# Editing a nanobody against an acyl carrier protein

The binder covers a largely helical surface on an acyl carrier protein from Bacillota. Leucine, valine and methionine side chains form an exposed hydrophobic strip, bordered by aspartates and glutamates that continue into the adjoining loops.

Target sequence: MDYLETVIDLISKNLEVPKEKLNAQTDIVNDLDADSLDLVEMVMNIEDEFDIQIDDDVLVNLHTIGDVARELEELDTNR

Starting nanobody (VHH): QVQLQESGGGLVQAGGSLRLSCVASGRGANTDNVVWFRQAPGKERKFVAAINPRRTLYAESVKGRFTISRDNAKNTVHLQMNSLKPEDTAVYYCHSFDLERPASYWGKGTQVTVSS

Here is the predicted structure of the unmutated complex.
Amino acid sequence: MDYLETVIDLISKNLEVPKEKLNAQTDIVNDLDADSLDLVEMVMNIEDEFDIQIDDDVLVNLHTIGDVARELEELDTNR
Amino acid sequence: QVQLQESGGGLVQAGGSLRLSCVASGRGANTDNVVWFRQAPGKERKFVAAINPRRTLYAESVKGRFTISRDNAKNTVHLQMNSLKPEDTAVYYCHSFDLERPASYWGKGTQVTVSS
């Protein structure tokens, strides 16, 4: 599974940003102006998509799209 | 398309309780993925509580005081608000965040006013 591409698709849909403007280095808060509501919706949609739960302590350390993709890969492959 | 309607707001004394309802209607309506947020005049919207099929999540400012729950039979999500404080005063909105359906209309919200 291409976790980076999947996360880009989800973020593009959630924030209505063209996928062409998104990459692994994109900062979700600073580059996309996501607020706390946007972040919660994205996280819970990701949890639904992958049938996982992301710990709150991990969430505070996820800043870029690449960070999210790496965490998803870790959670999905080690469960 | 899914439409959400908020209700249950009102005026309450500090320390009191209110129960908000969010009723989903429309084609394909469900309450699997619902978020409550609030907005006070001149302030940014603030996340309050959310529910998906796996868990609930709360803003730190309401944790332990508010409880989100779902009644699938009635396509309704509730927000039980206990130990209310004046800083909880805002218009409360519910929103569906299921990416598999088009964005729903935003309701008008329900006013919660907590007097000291």

Numbering runs sequentially along each chain, without an antibody scheme. All structures here, and every rise or fall in affinity, are computed estimates rather than measurements.

At the start, the binder's framework residues F37, R45 and F47 gather around the target's L37. CDR2 reaches the target's M44 and nearby acids, while CDR3 lies against its E41, M44 and N45. Each variant is made from, and compared with, the best design so far, called the working design.

## 1. Positions 34 and 102

V to N at position 34, with P to E at position 102, is predicted to improve binding. Neither original residue has a steady target contact. In CDR3, E102 now forms a salt bridge with the target's K13, while N34 in CDR1 only grazes its M44. The binder's N33 gains contact with M44 and a hydrogen bond to the target's D48, and W106 reaches the target's L37, although the binder's N52 loses its hydrogen bonds. Either edit could be responsible, and both enter the working design.

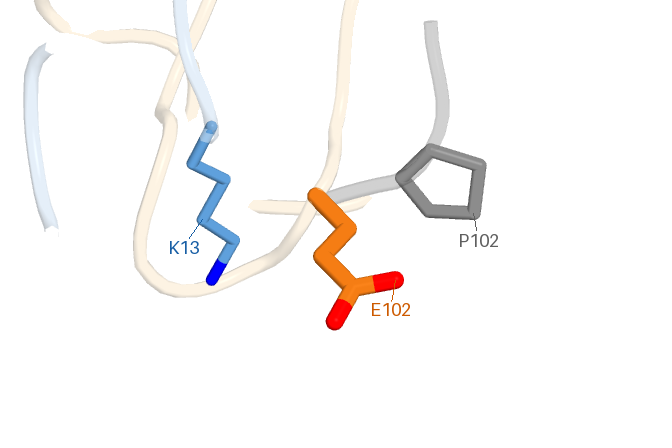
P to E at position 102 near the target's K13, with the old binder laid onto the new pose, the old side chain gray, the new one orange and target residues blue. Here and below, any dashes link polar atoms that lie close in one sampled model; the text follows the consensus of the predictions, so the two can differ.

## 2. Positions 52 and 97

With N to F at position 52 and F to R at position 97, predicted affinity is much lower. No reliable bound structure emerges. Previously, N52 rests against the target's M44 and F97 spans its E41, M44 and N45. Arginine might seem suited to E41, but it gives up a flat ring against methionine, and F52 may crowd the same area. The working design stays.

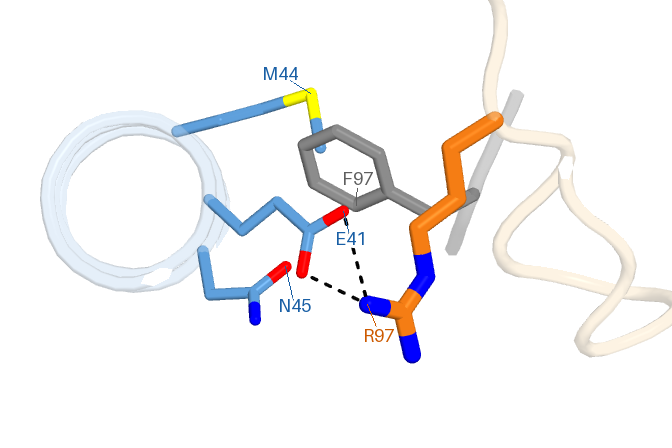
F to R at position 97, with the target's E41, M44 and N45.

## 3. Positions 57 and 97

Changing L to K at position 57 and F to P at position 97 is predicted to impair binding severely. The model cannot place this variant with confidence. L57 lightly contacts the target's V40, M44 and D56, so lysine brings charge to a partly hydrophobic spot. Proline removes the ring of F97 and constrains the CDR3 backbone, which could also be costly. Neither edit is kept.

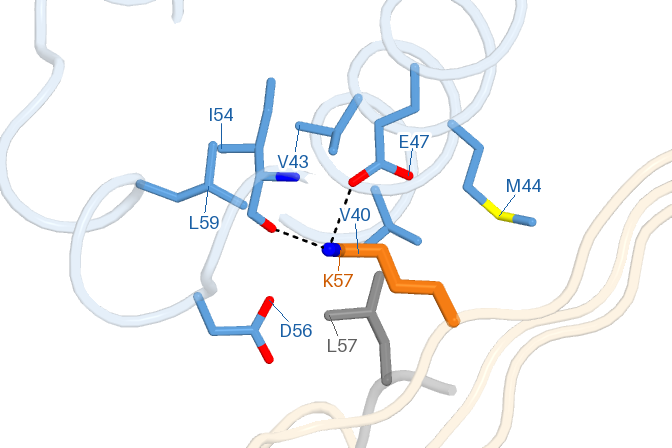
L to K at position 57, with target residues including V40, M44 and D56.

## 4. Positions 57 and 99

Predicted affinity is far lower after L to P at position 57 and L to I at position 99. The binding mode becomes uncertain. L99 lies against the target's L10, K13 and N45, where isoleucine's earlier branch may fit differently. Proline at 57 removes a backbone hydrogen-bond donor and could distort the end of CDR2. Both leucines stay.

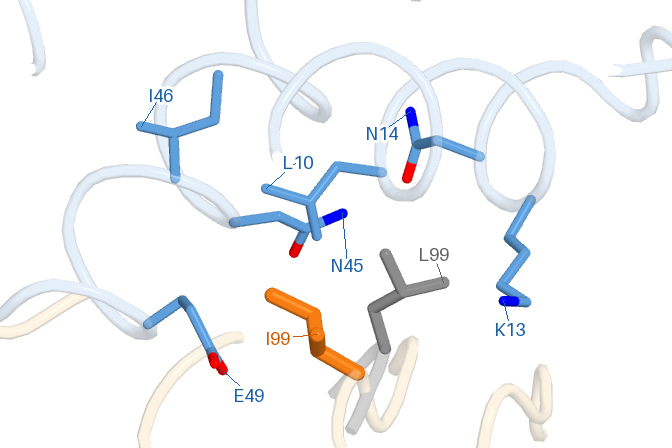
L to I at position 99, with target residues including L10, K13 and N45.

## 5. Positions 97 and 100

F to L at position 97, together with E to N at position 100, is predicted to impair binding greatly. There is no dependable complex to inspect. E100 has no steady target contact, so suspicion falls on position 97: leucine is hydrophobic but may not cover the target's E41, M44 and N45 as a ring does. The pair is dropped.

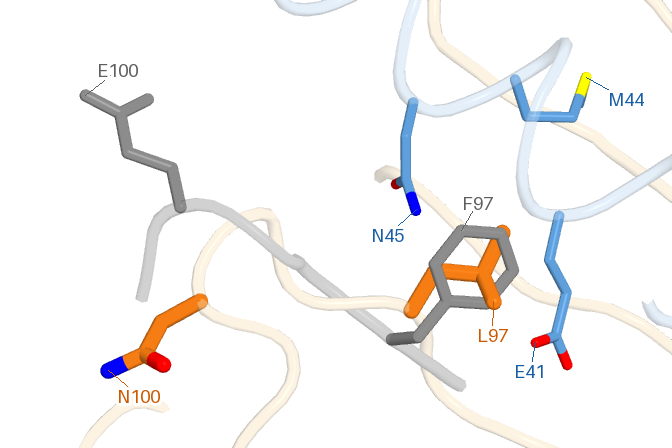
F to L at position 97 and E to N at position 100, with the target's E41, M44 and N45.

## 6. Positions 51 and 102

For I to A at position 51 and E to D at position 102, predicted affinity is lower. A51 loses isoleucine's faint contact with the target's M44, and D102 loses the salt bridge to its K13. Aspartate keeps the charge but is one carbon shorter, so reach may matter, though the loss of bulk at 51 could contribute. The working design is unchanged.

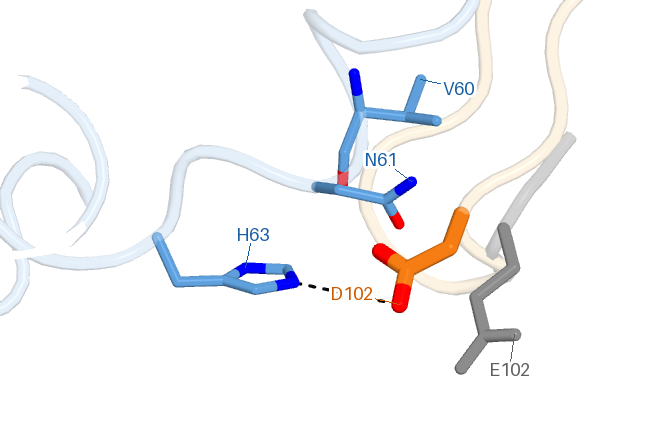
E to D at position 102, with the old binder laid onto the new pose and the target's V60, N61 and H63 drawn.

## 7. Positions 34 and 101

Reverting N to V at position 34, alongside R to P at position 101, is predicted to impair binding. Neither new residue holds a target contact. The binder's N33 leaves the target's M44, F47 loses a backbone hydrogen bond to its S36, and R54 loses a salt bridge to its D48, despite some gains elsewhere. N34 may help position its neighbours, but the proline prevents a clean test. N34 and R101 remain.

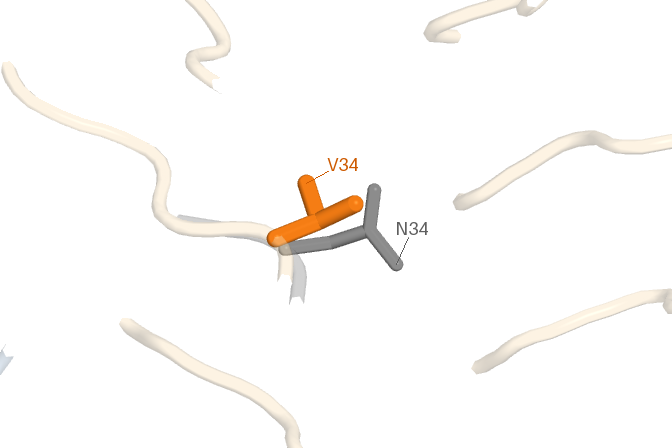
N to V at position 34, with no target residue near enough to draw.

## 8. Positions 33 and 51

N to M at position 33 and I to Y at position 51 give a much lower predicted affinity. The variant finds no convincing placement. N33 both contacts the target's M44 and hydrogen-bonds to its D48, and methionine's side chain cannot donate that bond. Tyrosine may also be too bulky for position 51. Both edits are discarded.

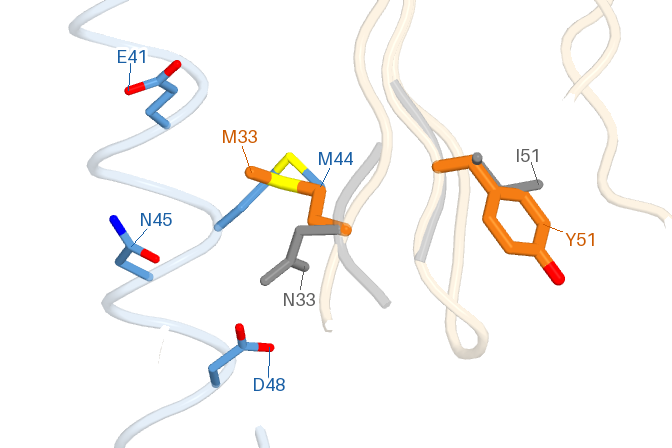
N to M at position 33 and I to Y at position 51, laid onto the earlier pose near the target's M44 and D48.

## 9. Positions 55 and 57

Binding is predicted to be strongly impaired by R to I at position 55 with L to V at position 57. The complex is too uncertain to read. R55 forms salt bridges with the target's E47 and D56 and a hydrogen bond to its I54 backbone, none of which an isoleucine side chain can supply. That loss seems likelier to matter than shortening the lightly engaged L57. The working design stands.

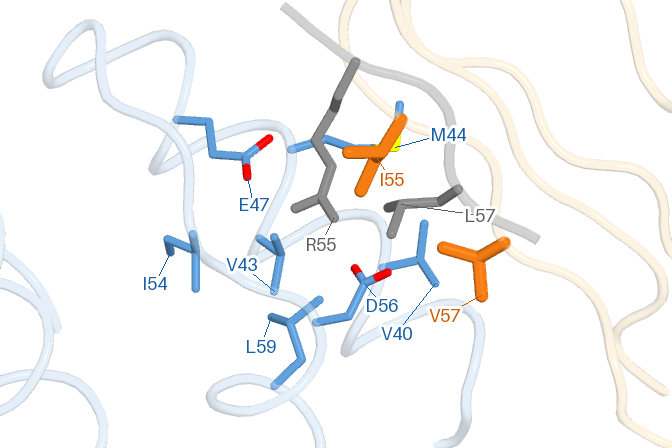
R to I at position 55 and L to V at position 57, with target residues including E47, I54 and D56.

## 10. Positions 97 and 99

Predicted affinity is sharply lower with F to L at position 97 and L to A at position 99. No trustworthy pose results. Both edits shrink CDR3 side chains, probably thinning their cover from the target's L10 across to its M44. L97 has now fared poorly with different partners, which suggests a preference for phenylalanine. Neither edit carries forward.

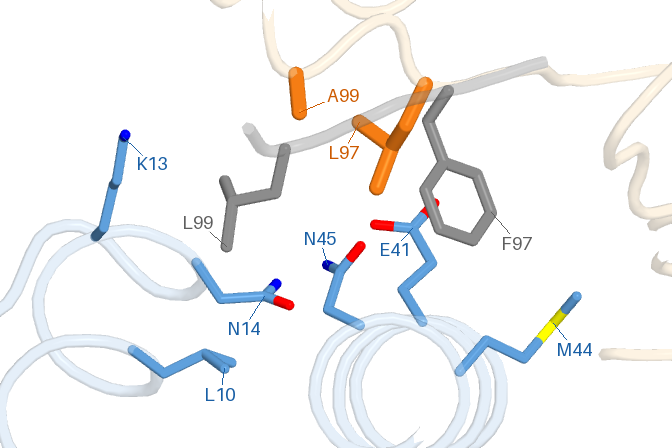
F to L at position 97 and L to A at position 99, laid onto the earlier pose near the target's L10, E41, M44 and N45.

## 11. Positions 50 and 57

A to P at position 50, paired with L to R at position 57, is predicted to impair binding heavily. The model settles on no credible arrangement. A50 sits against the target's M44, and proline may disturb the strand that holds it there. Arginine could in principle reach the target's D56, but no benefit is evident in this pairing. A50 and L57 stay.

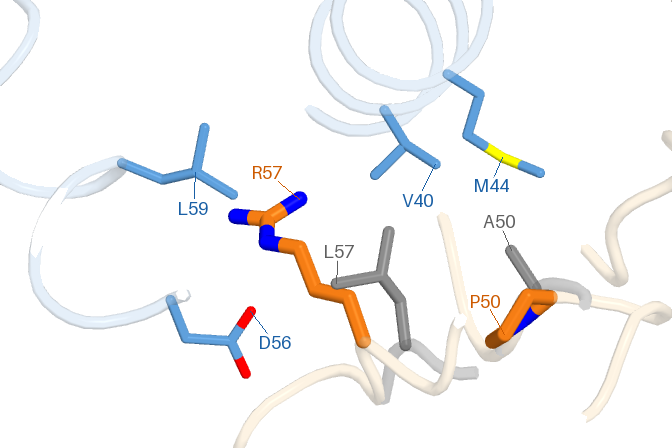
A to P at position 50 and L to R at position 57, laid onto the earlier pose near the target's V40, M44 and D56.

## 12. Positions 99 and 102

After L to I at position 99 and E to Y at position 102, predicted affinity is lower. The binder adopts a different pose. I99 meets the target's V60 instead of L10, K13 and N45, while Y102 trades the K13 salt bridge for contacts with the target's V60, N61 and H63. The original residues may help fix CDR3 beside K13, and they are retained.

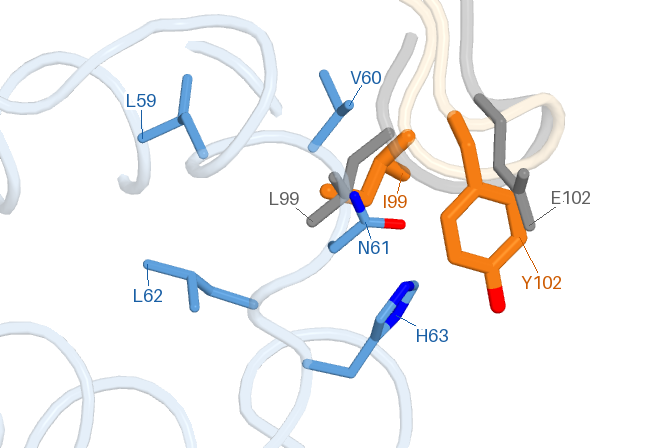
L to I at position 99 and E to Y at position 102, with the old binder laid onto the new pose near the target's V60, N61 and H63.

## 13. Positions 30 and 31

With N to G at position 30 and T to V at position 31, predicted affinity is higher. Neither CDR1 position has a steady target contact before or after. Elsewhere, the binder's R45 gains close contact with the target's D35, and R54 with its Q53. A change in loop shape is possible, but the contacts do not establish a cause. Both edits join the working design.

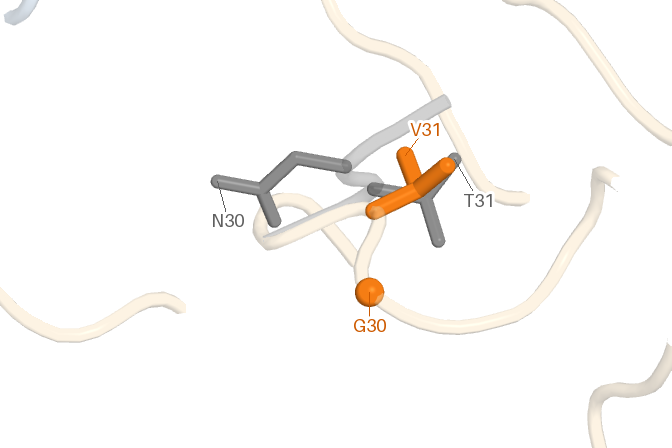
N to G at position 30 and T to V at position 31, with the old binder laid onto the new pose and no target residue in drawing range.

## 14. Positions 52 and 97

N to R at position 52 plus F to W at position 97 is predicted to impair binding markedly. Its placement on the target is unresolved. Both edits enlarge side chains that meet the target's M44, so crowding is plausible. Tryptophan's aromatic ring is not enough in this pairing, hinting that position 97 needs a particular shape. The working design stays.

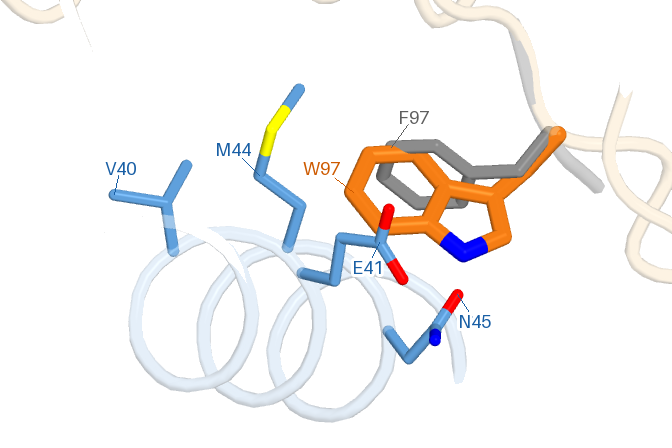
F to W at position 97, laid onto the earlier pose with the target's V40, E41, M44 and N45.

## 15. Positions 32 and 53

Predicted affinity is much lower for D to N at position 32 with P to S at position 53. Neither original residue holds a target contact, whereas S53 hydrogen-bonds to the target's D48 and N32 brushes it. The binder's N33 and N52 also gain hydrogen bonds, but R54 loses its D48 salt bridge and framework contacts with the target's D35 and S36 are reduced. P53 may hold CDR2 in a useful shape, though the contacts do not explain so large a drop. The edits are dropped.

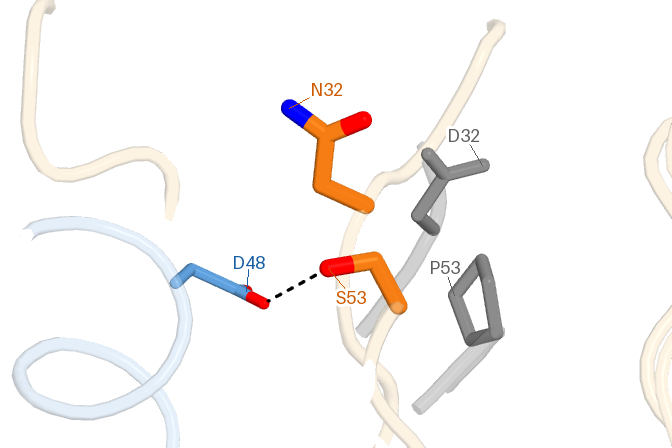
D to N at position 32 and P to S at position 53, with the target's D48.

## 16. Positions 52 and 54

Combining N to F at position 52 with R to H at position 54 is predicted to impair binding severely. No pose can be trusted. R54 forms salt bridges with the target's D48 and D51 and a hydrogen bond to its I52 backbone. Histidine, shorter and mostly neutral, is unlikely to reproduce these, and F52 may again crowd the target's M44. Neither edit is kept.

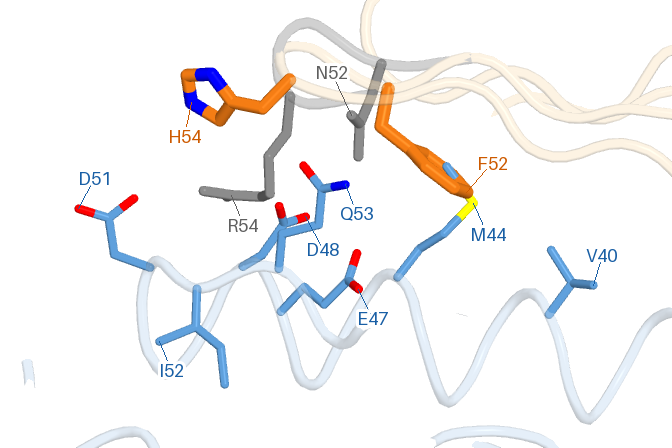
N to F at position 52 and R to H at position 54, laid onto the earlier pose near the target's M44, D48, D51 and I52.

## 17. Positions 51 and 55

I to D at position 51 and R to N at position 55 leave predicted affinity lower. D51 in the binder grazes the target's M44, as isoleucine does. N55 hydrogen-bonds to the target's E47 and I54 backbone but loses arginine's salt bridges, and the binder's K63 now pairs with the target's D56. A polar group seems to preserve part of arginine's role, although adding an acid near this acidic surface may also cost something. The working design is unchanged.

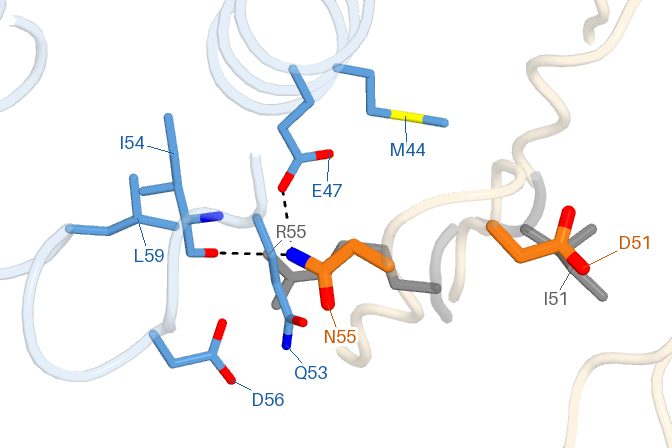
I to D at position 51 and R to N at position 55, with target residues including M44, E47, I54 and D56.

## 18. Positions 50 and 95

For A to R at position 50 with H to Y at position 95, predicted affinity is far lower. The model offers no reliable complex. Arginine probably overfills the space between A50 and the target's M44, while tyrosine may be too long to keep H95's hydrogen bond to its E41. Both edits are set aside.

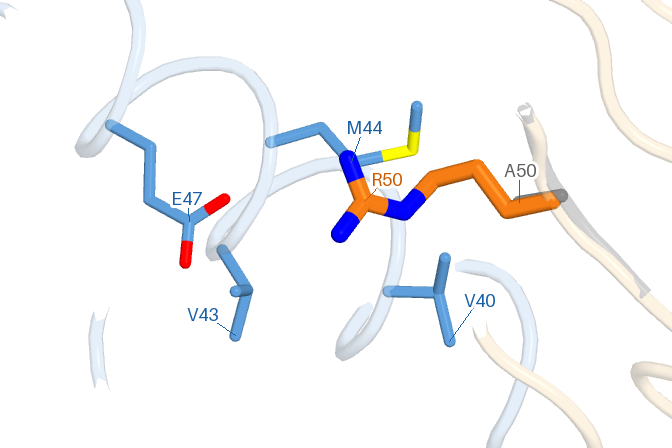
A to R at position 50, laid onto the earlier pose with the target's V40, V43, M44 and E47.

## The final design

The best design is variant 13, carrying N to G at position 30, T to V at position 31, V to N at position 34 and P to E at position 102. Its predicted affinity is much higher than that of the start, and its interface is modelled with confidence.

Final sequence: QVQLQESGGGLVQAGGSLRLSCVASGRGAGVDNNVWFRQAPGKERKFVAAINPRRTLYAESVKGRFTISRDNAKNTVHLQMNSLKPEDTAVYYCHSFDLEREASYWGKGTQVTVSS

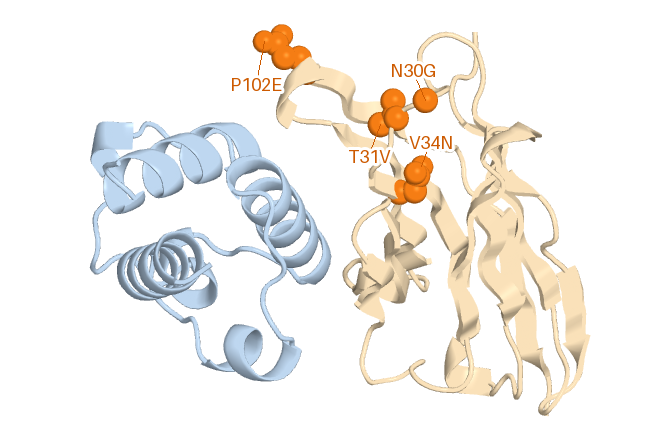
The whole final complex, with the target pale blue, the binder pale orange and side chains that differ from the start as orange spheres.

## What this target wants

The predictions favor a close fit over the hydrophobic strip. The binder's V35, F37 and W106 meet the target's L37, and F47 covers its S36 and V40, though none of these was edited. Around the target's M44, they favor phenylalanine at 97, small A50, compact N33 and N52, and leucine at 57. L99 extends the cover to the target's L10.

Along the acidic border, they favor long, positive side chains: R45 for the target's D35 and D38, R54 for its D48 and D51, and R55 for its E47 and D56. Hydrogen bonds from N33 to the target's D48 and from H95 to its E41 complete the pattern. Glutamate at 102 is favored more tentatively, since its salt bridge to the target's K13 is not among the final model's contacts.

Because all edits come in pairs, these preferences are inferences. The predictions argue against replacing F97, adding bulk or charge beside M44, giving up the CDR2 arginines, or adding or removing prolines in CDR2. New hydrogen bonds alone do not ensure a higher predicted affinity, while CDR1 positions with little direct contact are worth exploring.